Designing a nanobody against an aminodeoxychorismate lyase

A helical leucine near the start of the target chain offers an oily knob for a binder to close around. It lies beside a second helix and a short loop with exposed backbone. The target is aminodeoxychorismate lyase from Clostridiales bacterium GWB2_37_7, possibly a single domain of it, and the binder is a 112-residue nanobody. All structures and binding effects here are predicted by computer, not measured in a laboratory.

Target sequence: MTLDQVVILASIIEREAKWDKDRKTISAVFHNRLKKNMKLESCATVQYLLKDQKPDLTYEDLKVDSPYNTYMYAGLPIGPISSPGAKSIEAALYPDDVDYLFFFVSKDGSHIFSRTYEEHLNAQNKLK

Starting nanobody: EVQLVESGGGLVQAGGSLRLSCVASGIIDPDGFMAWYRQPPGNERDWVATIWLGETAYADSVKGRFTVSRDNAKNTLYLQMNSLEPEDTATYYCWDLKNSIWGQGTLVTVSS

This is the structural model for those sequences.
Amino acid sequence: MTLDQVVILASIIEREAKWDKDRKTISAVFHNRLKKNMKLESCATVQYLLKDQKPDLTYEDLKVDSPYNTYMYAGLPIGPISSPGAKSIEAALYPDDVDYLFFFVSKDGSHIFSRTYEEHLNAQNKLK
Amino acid sequence: EVQLVESGGGLVQAGGSLRLSCVASGIIDPDGFMAWYRQPPGNERDWVATIWLGETAYADSVKGRFTVSRDNAKNTLYLQMNSLEPEDTATYYCWDLKNSIWGQGTLVTVSS
Repeated sequence: MTLDQVVILASIIEREAKWDKDRKTISAVFHNRLKKNMKLESCATVQYLLKDQKPDLTYEDLKVDSPYNTYMYAGLPIGPISSPGAKSIEAALYPDDVDYLFFFVSKDGSHIFSRTYEEHLNAQNKLK
Repeated sequence: EVQLVESGGGLVQAGGSLRLSCVASGIIDPDGFMAWYRQPPGNERDWVATIWLGETAYADSVKGRFTVSRDNAKNTLYLQMNSLEPEDTATYYCWDLKNSIWGQGTLVTVSS
């Protein structure tokens, strides 16, 4: 991983994590997706493109054709999307050693992690 | 125990230059991840620049104006700041990842 890639990833972690406790696990999900050539699908990258902090992105918002849109293209966005904090840089360099590929945000802002899409859907349905 | 001490801050006119130094009291990793952050009055600490494995990276707001470097023989990290603007006014902090430490900061004030 190059220094620019570390900074870009840290900028995404900074926007995704509400709590310090989740940063390294969120980082692990992104690292695992990059290894598998999966799209990162970070809402924060789309919010950056729109120049507004929309609380709920529409289906059309996710289709914006930009090298920053991680719903459209695999890999890191072309550049940073925020000012990464020190803890987000640390998490980008030193992710948790876990095999998670999915997460979503619970009501308290903490993240719930899953290894498969089926586990992810089941976890989301339990919290409805 | 390793400590970081920043120096070189002060009052400078817009368009001017300053060179900040961050001296470590102990041995730091010559290839280690170090960074400069700044905290404008009344705001959160913002990332400015990093150096790692001989590579450098910069926030968009400072690219082309600021240069981070290190002198491992002197245990010193530098930030050369050129073409300073009033929005560069902040307390500047040095950070070392390996030891998870911050310096106490040095104030830079850029007047118009």

Numbering runs sequentially along each chain and follows no antibody scheme. At the start, the leucine, target L3, is surrounded by binder F33 in the CDR1 loop and T50, W52, E55 and A57 in CDR2. Binder W95 and L97 in CDR3 meet the second helix, while framework residues Y37 and W47 hydrogen-bond to the target's loop. Every change is in the binder, and each candidate is compared with the parent sequence, meaning the best design so far.

1. Binder M34, in CDR1, has no steady contact with the target. What does M34Q do? Result: It is predicted to leave binding about the same, and the parent sequence stays. Glutamine makes no steady contact either, so the interface probably does not sense the added polarity.

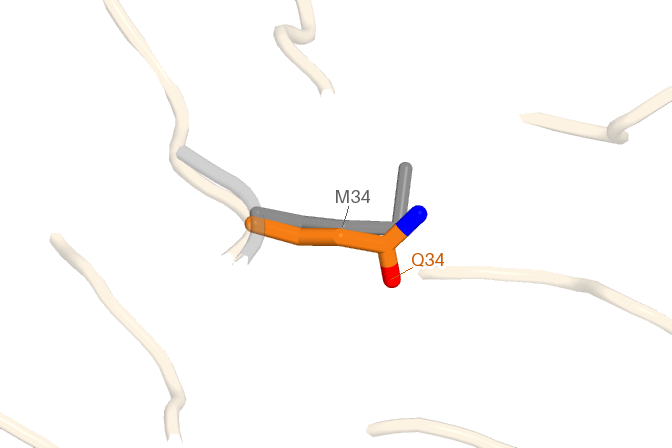
M34Q has no target residue close enough to draw; close-ups show old side chains in gray, new ones in orange and target residues in blue. In every panel, a dashed line is a polar contact in that particular model; the text follows the consensus of the predictions, so the two can differ.

2. Binder F33 packs against target L3, I89 and L93, and binder L97 against target E90 and Y94. How does F33Y+L97N fare? Result: The pair is predicted to impair binding severely and is dropped. No reliable binding arrangement emerges. Both changes bring polar groups into largely oily contacts, which may be costly, but their effects cannot be separated.

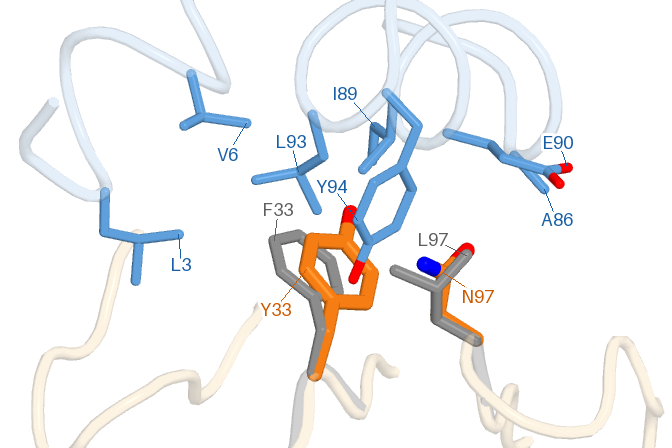
F33Y+L97N is laid onto the parent's pose, near target L3, I89, E90, L93 and Y94.

3. What happens when L97Y alone replaces the CDR3 leucine lying against target E90 and Y94? Result: This candidate is expected to be a much weaker binder and is set aside. Its position on the target is uncertain. A rigid aromatic ring may not fit where the smaller, branched leucine does.

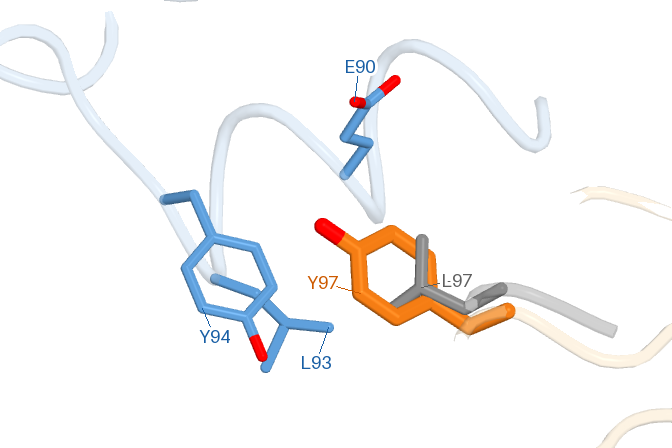
L97Y is shown with target E90, L93 and Y94.

4. Binder L97 touches an acidic residue, target E90, as well as Y94. What is the effect of a positive charge there, through L97K? Result: Lysine is predicted to destabilize the complex greatly, so leucine stays. With no dependable pose, there is no evidence of a salt bridge. The contact probably relies on leucine's nonpolar shape, whatever charge lies nearby.

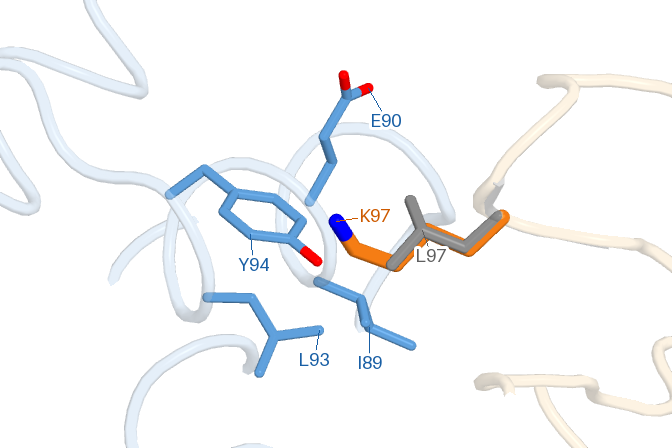
L97K is laid onto the parent's pose, beside target I89, E90, L93 and Y94.

5. In CDR2, binder E55 packs against target L3 and hydrogen-bonds to its backbone, while binder T56 grazes target L3 and D4. What follows from E55R+T56I? Result: Binding is predicted to be badly impaired, and neither change is kept. The candidate finds no convincing placement. Arginine's side chain cannot accept a hydrogen bond as glutamate's does, a plausible cause, though T56I may contribute.

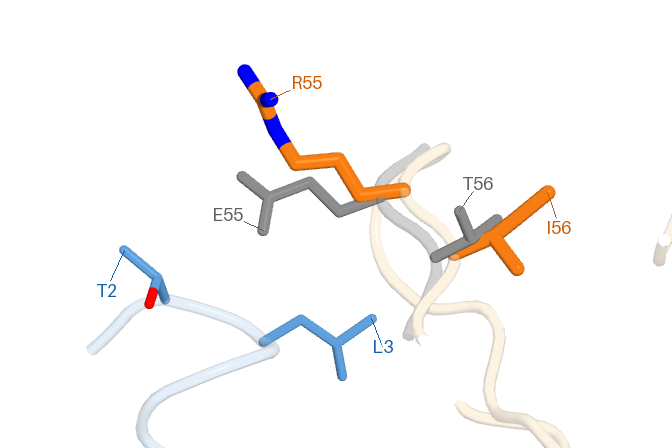
E55R+T56I appears with target T2 and L3.

6. F33W+L97V enlarges the binder ring that meets target L3, I89 and L93, and shortens the side chain that meets target E90 and Y94. How does it compare? Result: It is expected to be a weaker binder and is not adopted. W33 adds target V6 and V7 to the old contacts, V97 trades target E90 for L93, and binder W52 reaches target T2. However, binder Y37 and W47 lose their hydrogen bonds to target P84 and S83, and W47 no longer packs against P84. The nanobody may have shifted away from that loop, through either change or both.

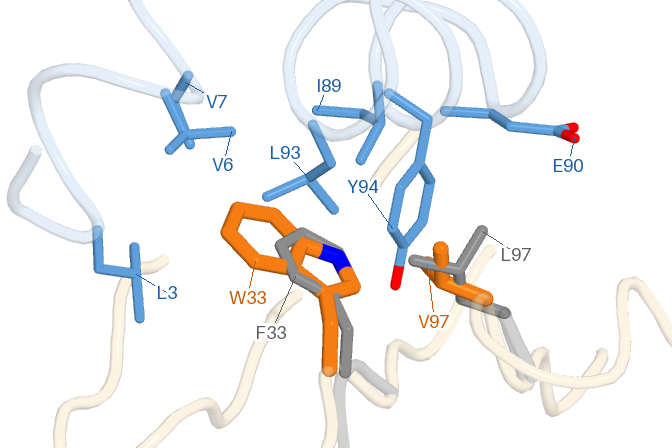
F33W+L97V is shown among target L3, V6, V7, I89, E90, L93 and Y94.

7. Binder N99, in CDR3, has no lasting target contact. Does N99L matter? Result: It is predicted to improve binding, and this candidate becomes the parent sequence. L99 makes no steady contact either, and binder L97 loses its packing against target E90. The contacts do not explain the gain; an effect on the loop's shape is one possibility.

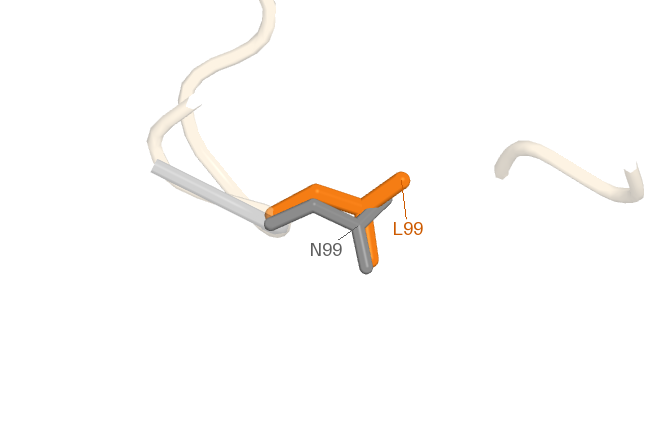
N99L is shown alone, with no target residue near enough to draw.

8. Binder T50, in CDR2, packs against target L3, and binder T56 brushes target L3 and D4. What does T50D+T56I do? Result: The combination is predicted to destabilize the complex severely and is discarded. No trustworthy pose is found. Burying aspartate's charge against leucine would be costly, but T56I, shared with candidate 5, could also be responsible.

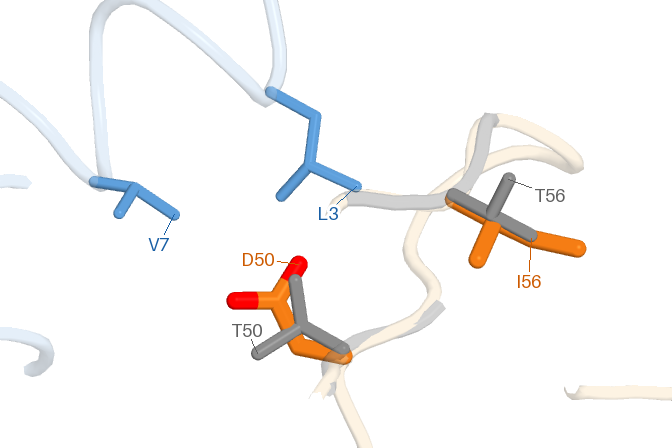
T50D+T56I is laid onto the parent's pose, near target L3 and V7.

9. Binder L97 now rests against target Y94. How does L97F, an aromatic ring without a hydroxyl, perform? Result: A much weaker binder is expected, and the parent sequence stands. The binding arrangement is again uncertain. Since phenylalanine is as nonpolar as leucine, the position seems to select for size and shape as well.

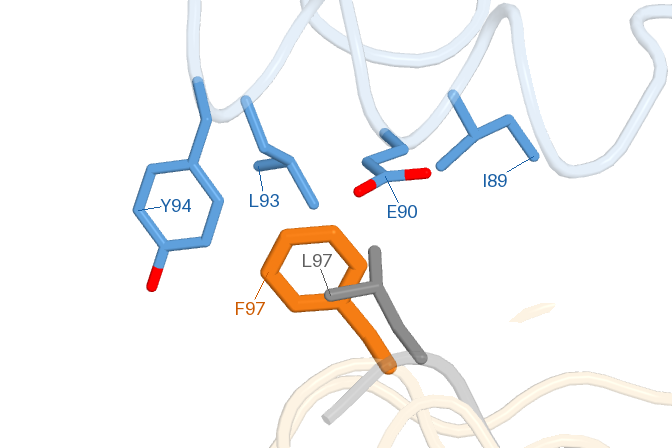
L97F is shown beside target I89, E90, L93 and Y94.

10. Neither binder M34 in CDR1 nor K98 in CDR3 steadily touches the target. What comes of M34Q+K98Q? Result: The pair is predicted to stabilize the complex, and both changes enter the parent sequence. Q34 remains out of contact, while Q98 lightly touches target Y94. M34Q alone made little difference in candidate 1, so K98Q is the likelier contributor, perhaps because a neutral amide sits more comfortably by the tyrosine.

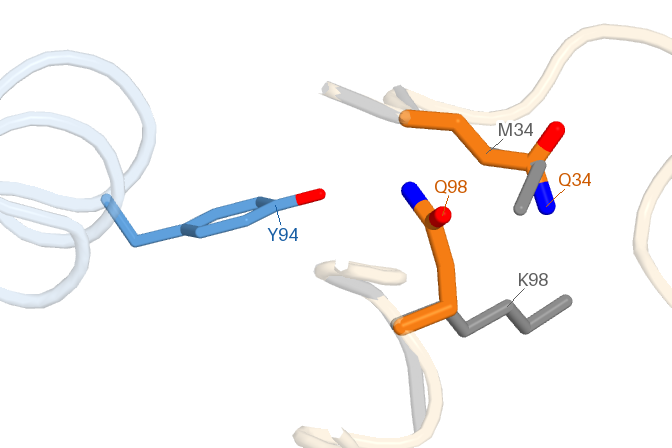
M34Q+K98Q is shown with target Y94.

11. Binder F33 lies against target L3, I89 and L93, whereas binder L53, in CDR2, has no steady contact. What is the outcome of F33W+L53K? Result: This candidate is expected to be a stronger binder and takes over as the parent sequence. W33 keeps the old contacts and extends to target V6 and V7, while K53 stays clear of the target. Broader packing may help, although L53K could share the credit. Tryptophan is evidently acceptable here, which casts suspicion on L97V in candidate 6.

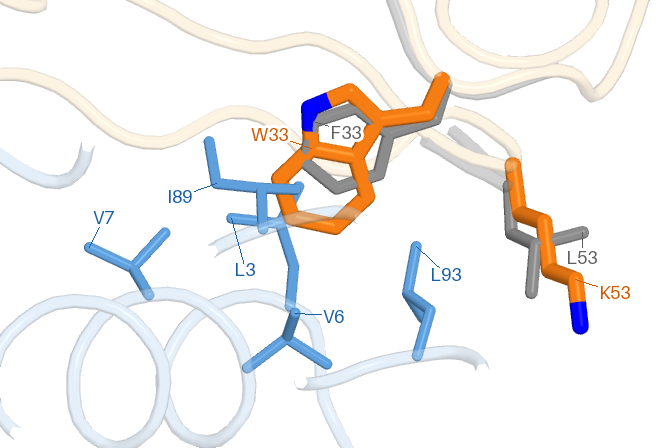
F33W+L53K is shown with target L3, V6, V7, I89 and L93.

12. In CDR2, binder T56 skims target L3 and binder A57 packs against it. How does T56A+A57R fare? Result: It is predicted to impair binding heavily and goes no further. The nanobody has no well-defined placement. A long, charged arginine probably crowds the space that alanine occupies, though T56A is not tested separately.

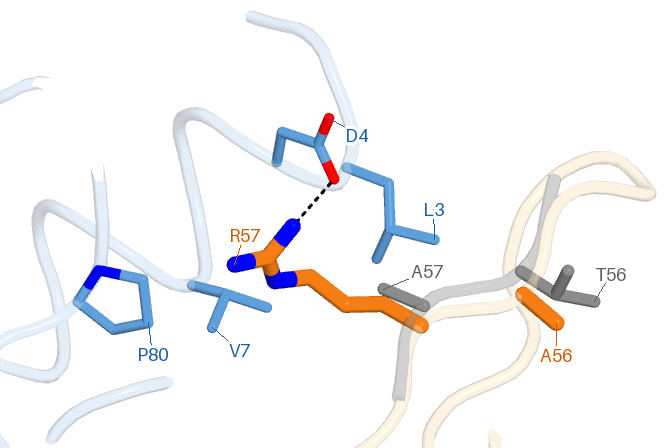
T56A+A57R appears near target L3, D4, V7 and P80.

13. Binder T50 contacts target L3, and binder L97 at this stage contacts target I89, E90 and Y94. What does T50V+L97F do? Result: Major destabilization of the complex is predicted, so both changes are left behind. No reliable pose is obtained. L97F did comparable harm by itself in candidate 9, so this says little about valine at position 50.

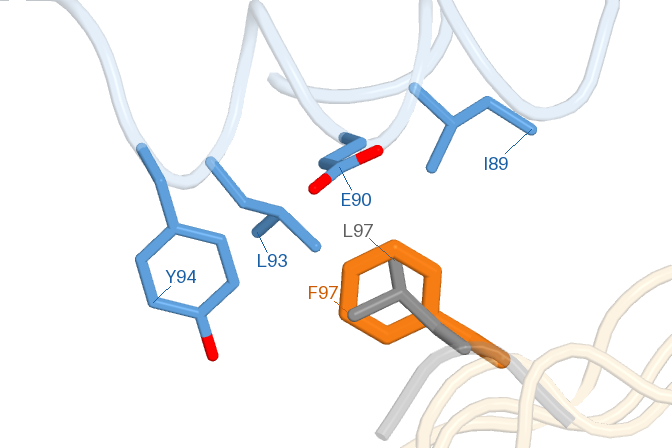
L97F, from T50V+L97F, is shown with target I89, E90, L93 and Y94.

14. Binder T56 and Q98 make only glancing contact, with target L3 and Y94 respectively. What happens with T56R+Q98R? Result: The candidate is expected to be a far weaker binder and is not retained. R56 still just grazes target L3, R98 has no steady contact, and binder L97 loses its packing against target Y94. Disturbance around that tyrosine may explain the loss, but either arginine could be involved.

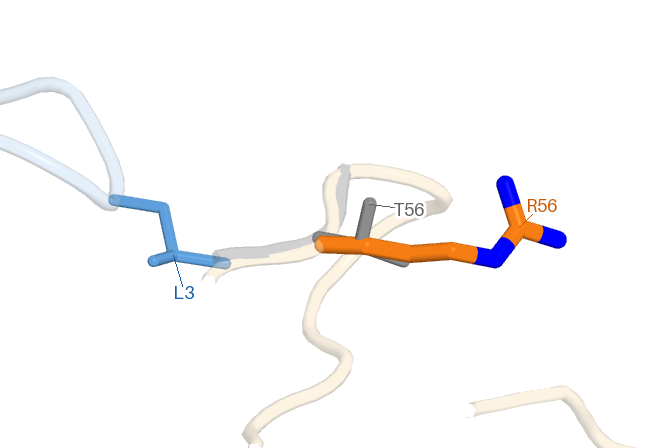
T56R, from T56R+Q98R, is shown beside target L3.

15. Binder W33 spans target L3, V6, V7, I89 and L93, while binder T56 lightly touches target L3. How does W33L+T56S compare? Result: The pair is predicted to improve binding and is carried into the parent sequence. L33 packs against only target I89 and L93, S56 brushes target L3 and D4, and binder Y37 gains packing against target A86. Smaller side chains may let the framework settle better, though neither change can be credited alone. Wider contact at position 33 is apparently not essential.

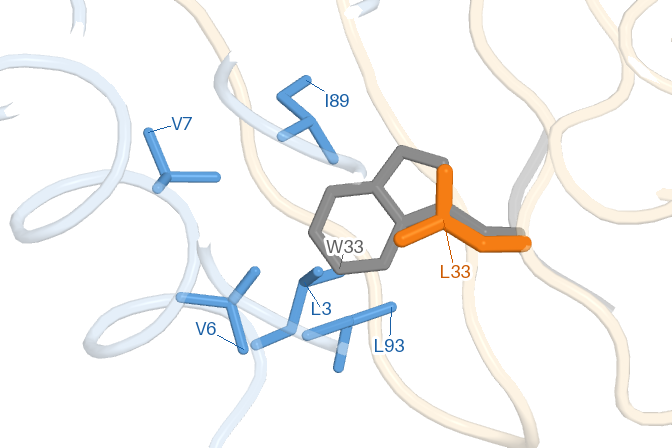
W33L, from W33L+T56S, is shown with target L3, V6, V7, I89 and L93.

16. Binder E55 packs against target L3 and hydrogen-bonds to its backbone. What does removing the charge with E55Q do? Result: Predicted binding is essentially unchanged, and E55 is retained. Q55 preserves both interactions. This suggests that length and a hydrogen-bond acceptor matter more here than negative charge.

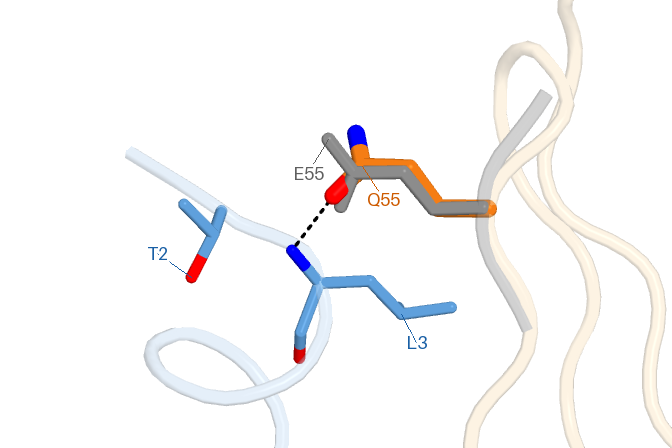
E55Q is shown with target T2 and L3.

17. Binder I51, in CDR2, makes marginal contact with target L3. What is the effect of I51T? Result: The complex is predicted to be about as stable as before, and the parent sequence stays. T51 has the same faint contact, so this side chain probably contributes little directly.

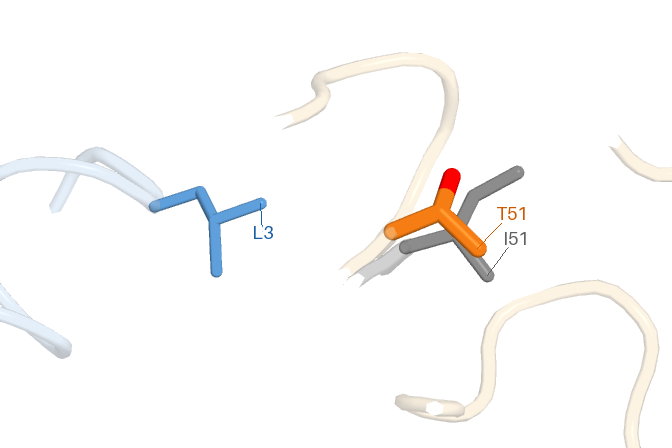
I51T is shown beside target L3.

18. I51L+E55Y alters both that marginal contact and the binder glutamate bonded to the backbone of target L3. How does it fare? Result: It is predicted to impair binding sharply and is dropped. L51 has no steady contact, and Y55 packs against target L3 without the hydrogen bond. Binder W95 also loses its packing against target I89, and binder Q98 loses a hydrogen bond that it makes to target Y94 in the parent sequence. The missing backbone bond is a likely cause, consistent with candidates 5 and 16, though I51L may contribute.

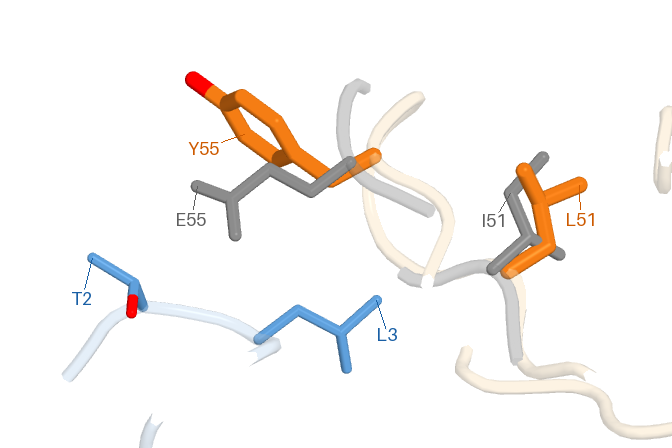
I51L+E55Y is shown with target T2 and L3.

19. Binder L97 packs against target I89, E90 and Y94. What does L97D do? Result: A much weaker binder is expected, and leucine remains. No dependable pose is found. Aspartate probably gives up the nonpolar fit while placing a negative charge near target E90.

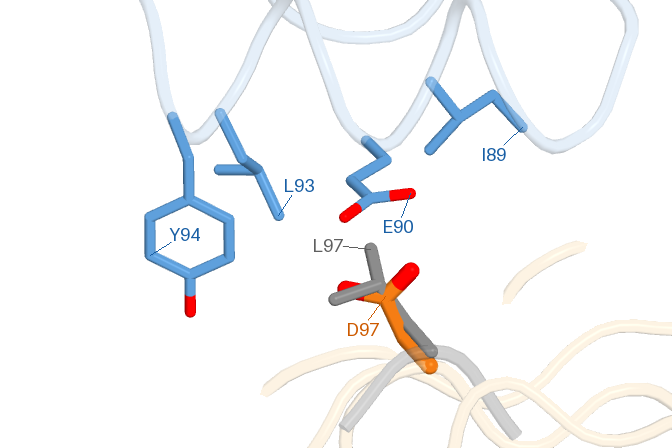
L97D is laid onto the parent's pose, beside target I89, E90, L93 and Y94.

The best design overall is candidate 15, which differs from the start by F33L+M34Q+L53K+T56S+K98Q+N99L. It is expected to be a much stronger binder than the starting nanobody, and its interface is modelled with confidence.

Final nanobody: EVQLVESGGGLVQAGGSLRLSCVASGIIDPDGLQAWYRQPPGNERDWVATIWKGESAYADSVKGRFTVSRDNAKNTLYLQMNSLEPEDTATYYCWDLQLSIWGQGTLVTVSS

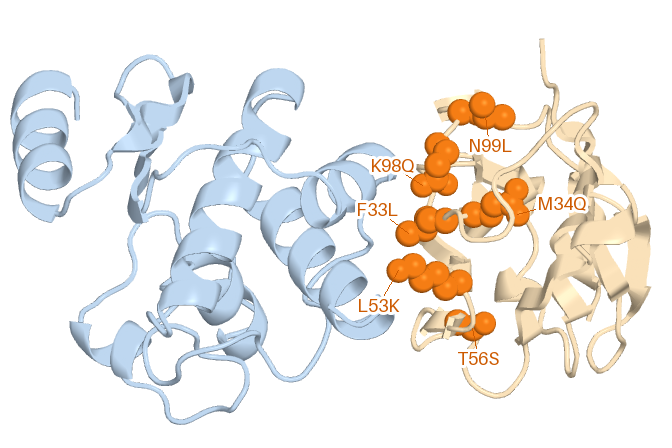
The whole final complex shows the target in pale blue and the binder in pale orange, with side chains that differ from the start as orange spheres.

For this target, the predictions favor a close fit around its L3, supplied by binder T50, W52, E55 and A57. Position 55 suits glutamate or glutamine, either of which can accept a backbone hydrogen bond. Positions 50, 56 and 57 appear best kept small, although that evidence comes from paired changes.

Along the target's second helix, the predictions favor leucine at binder position 97, against target I89, E90 and Y94, with glutamine at 98 hydrogen-bonding to Y94. Binder position 33 accommodates nonpolar side chains of varied size, with leucine against target I89 and L93 in the best design. Binder Y37 and W47 hold the target's S83 to A86 stretch through hydrogen bonds and packing, and binder W95 and W102 cover target A86. These four are never varied, so their importance is inferred from contacts alone.

The clearest things to avoid are aromatic or charged replacements for binder L97. The predictions also disfavor candidates that add charge or bulk around target L3 at binder positions 50, 56 and 57, or that give up the backbone hydrogen bonds at the site.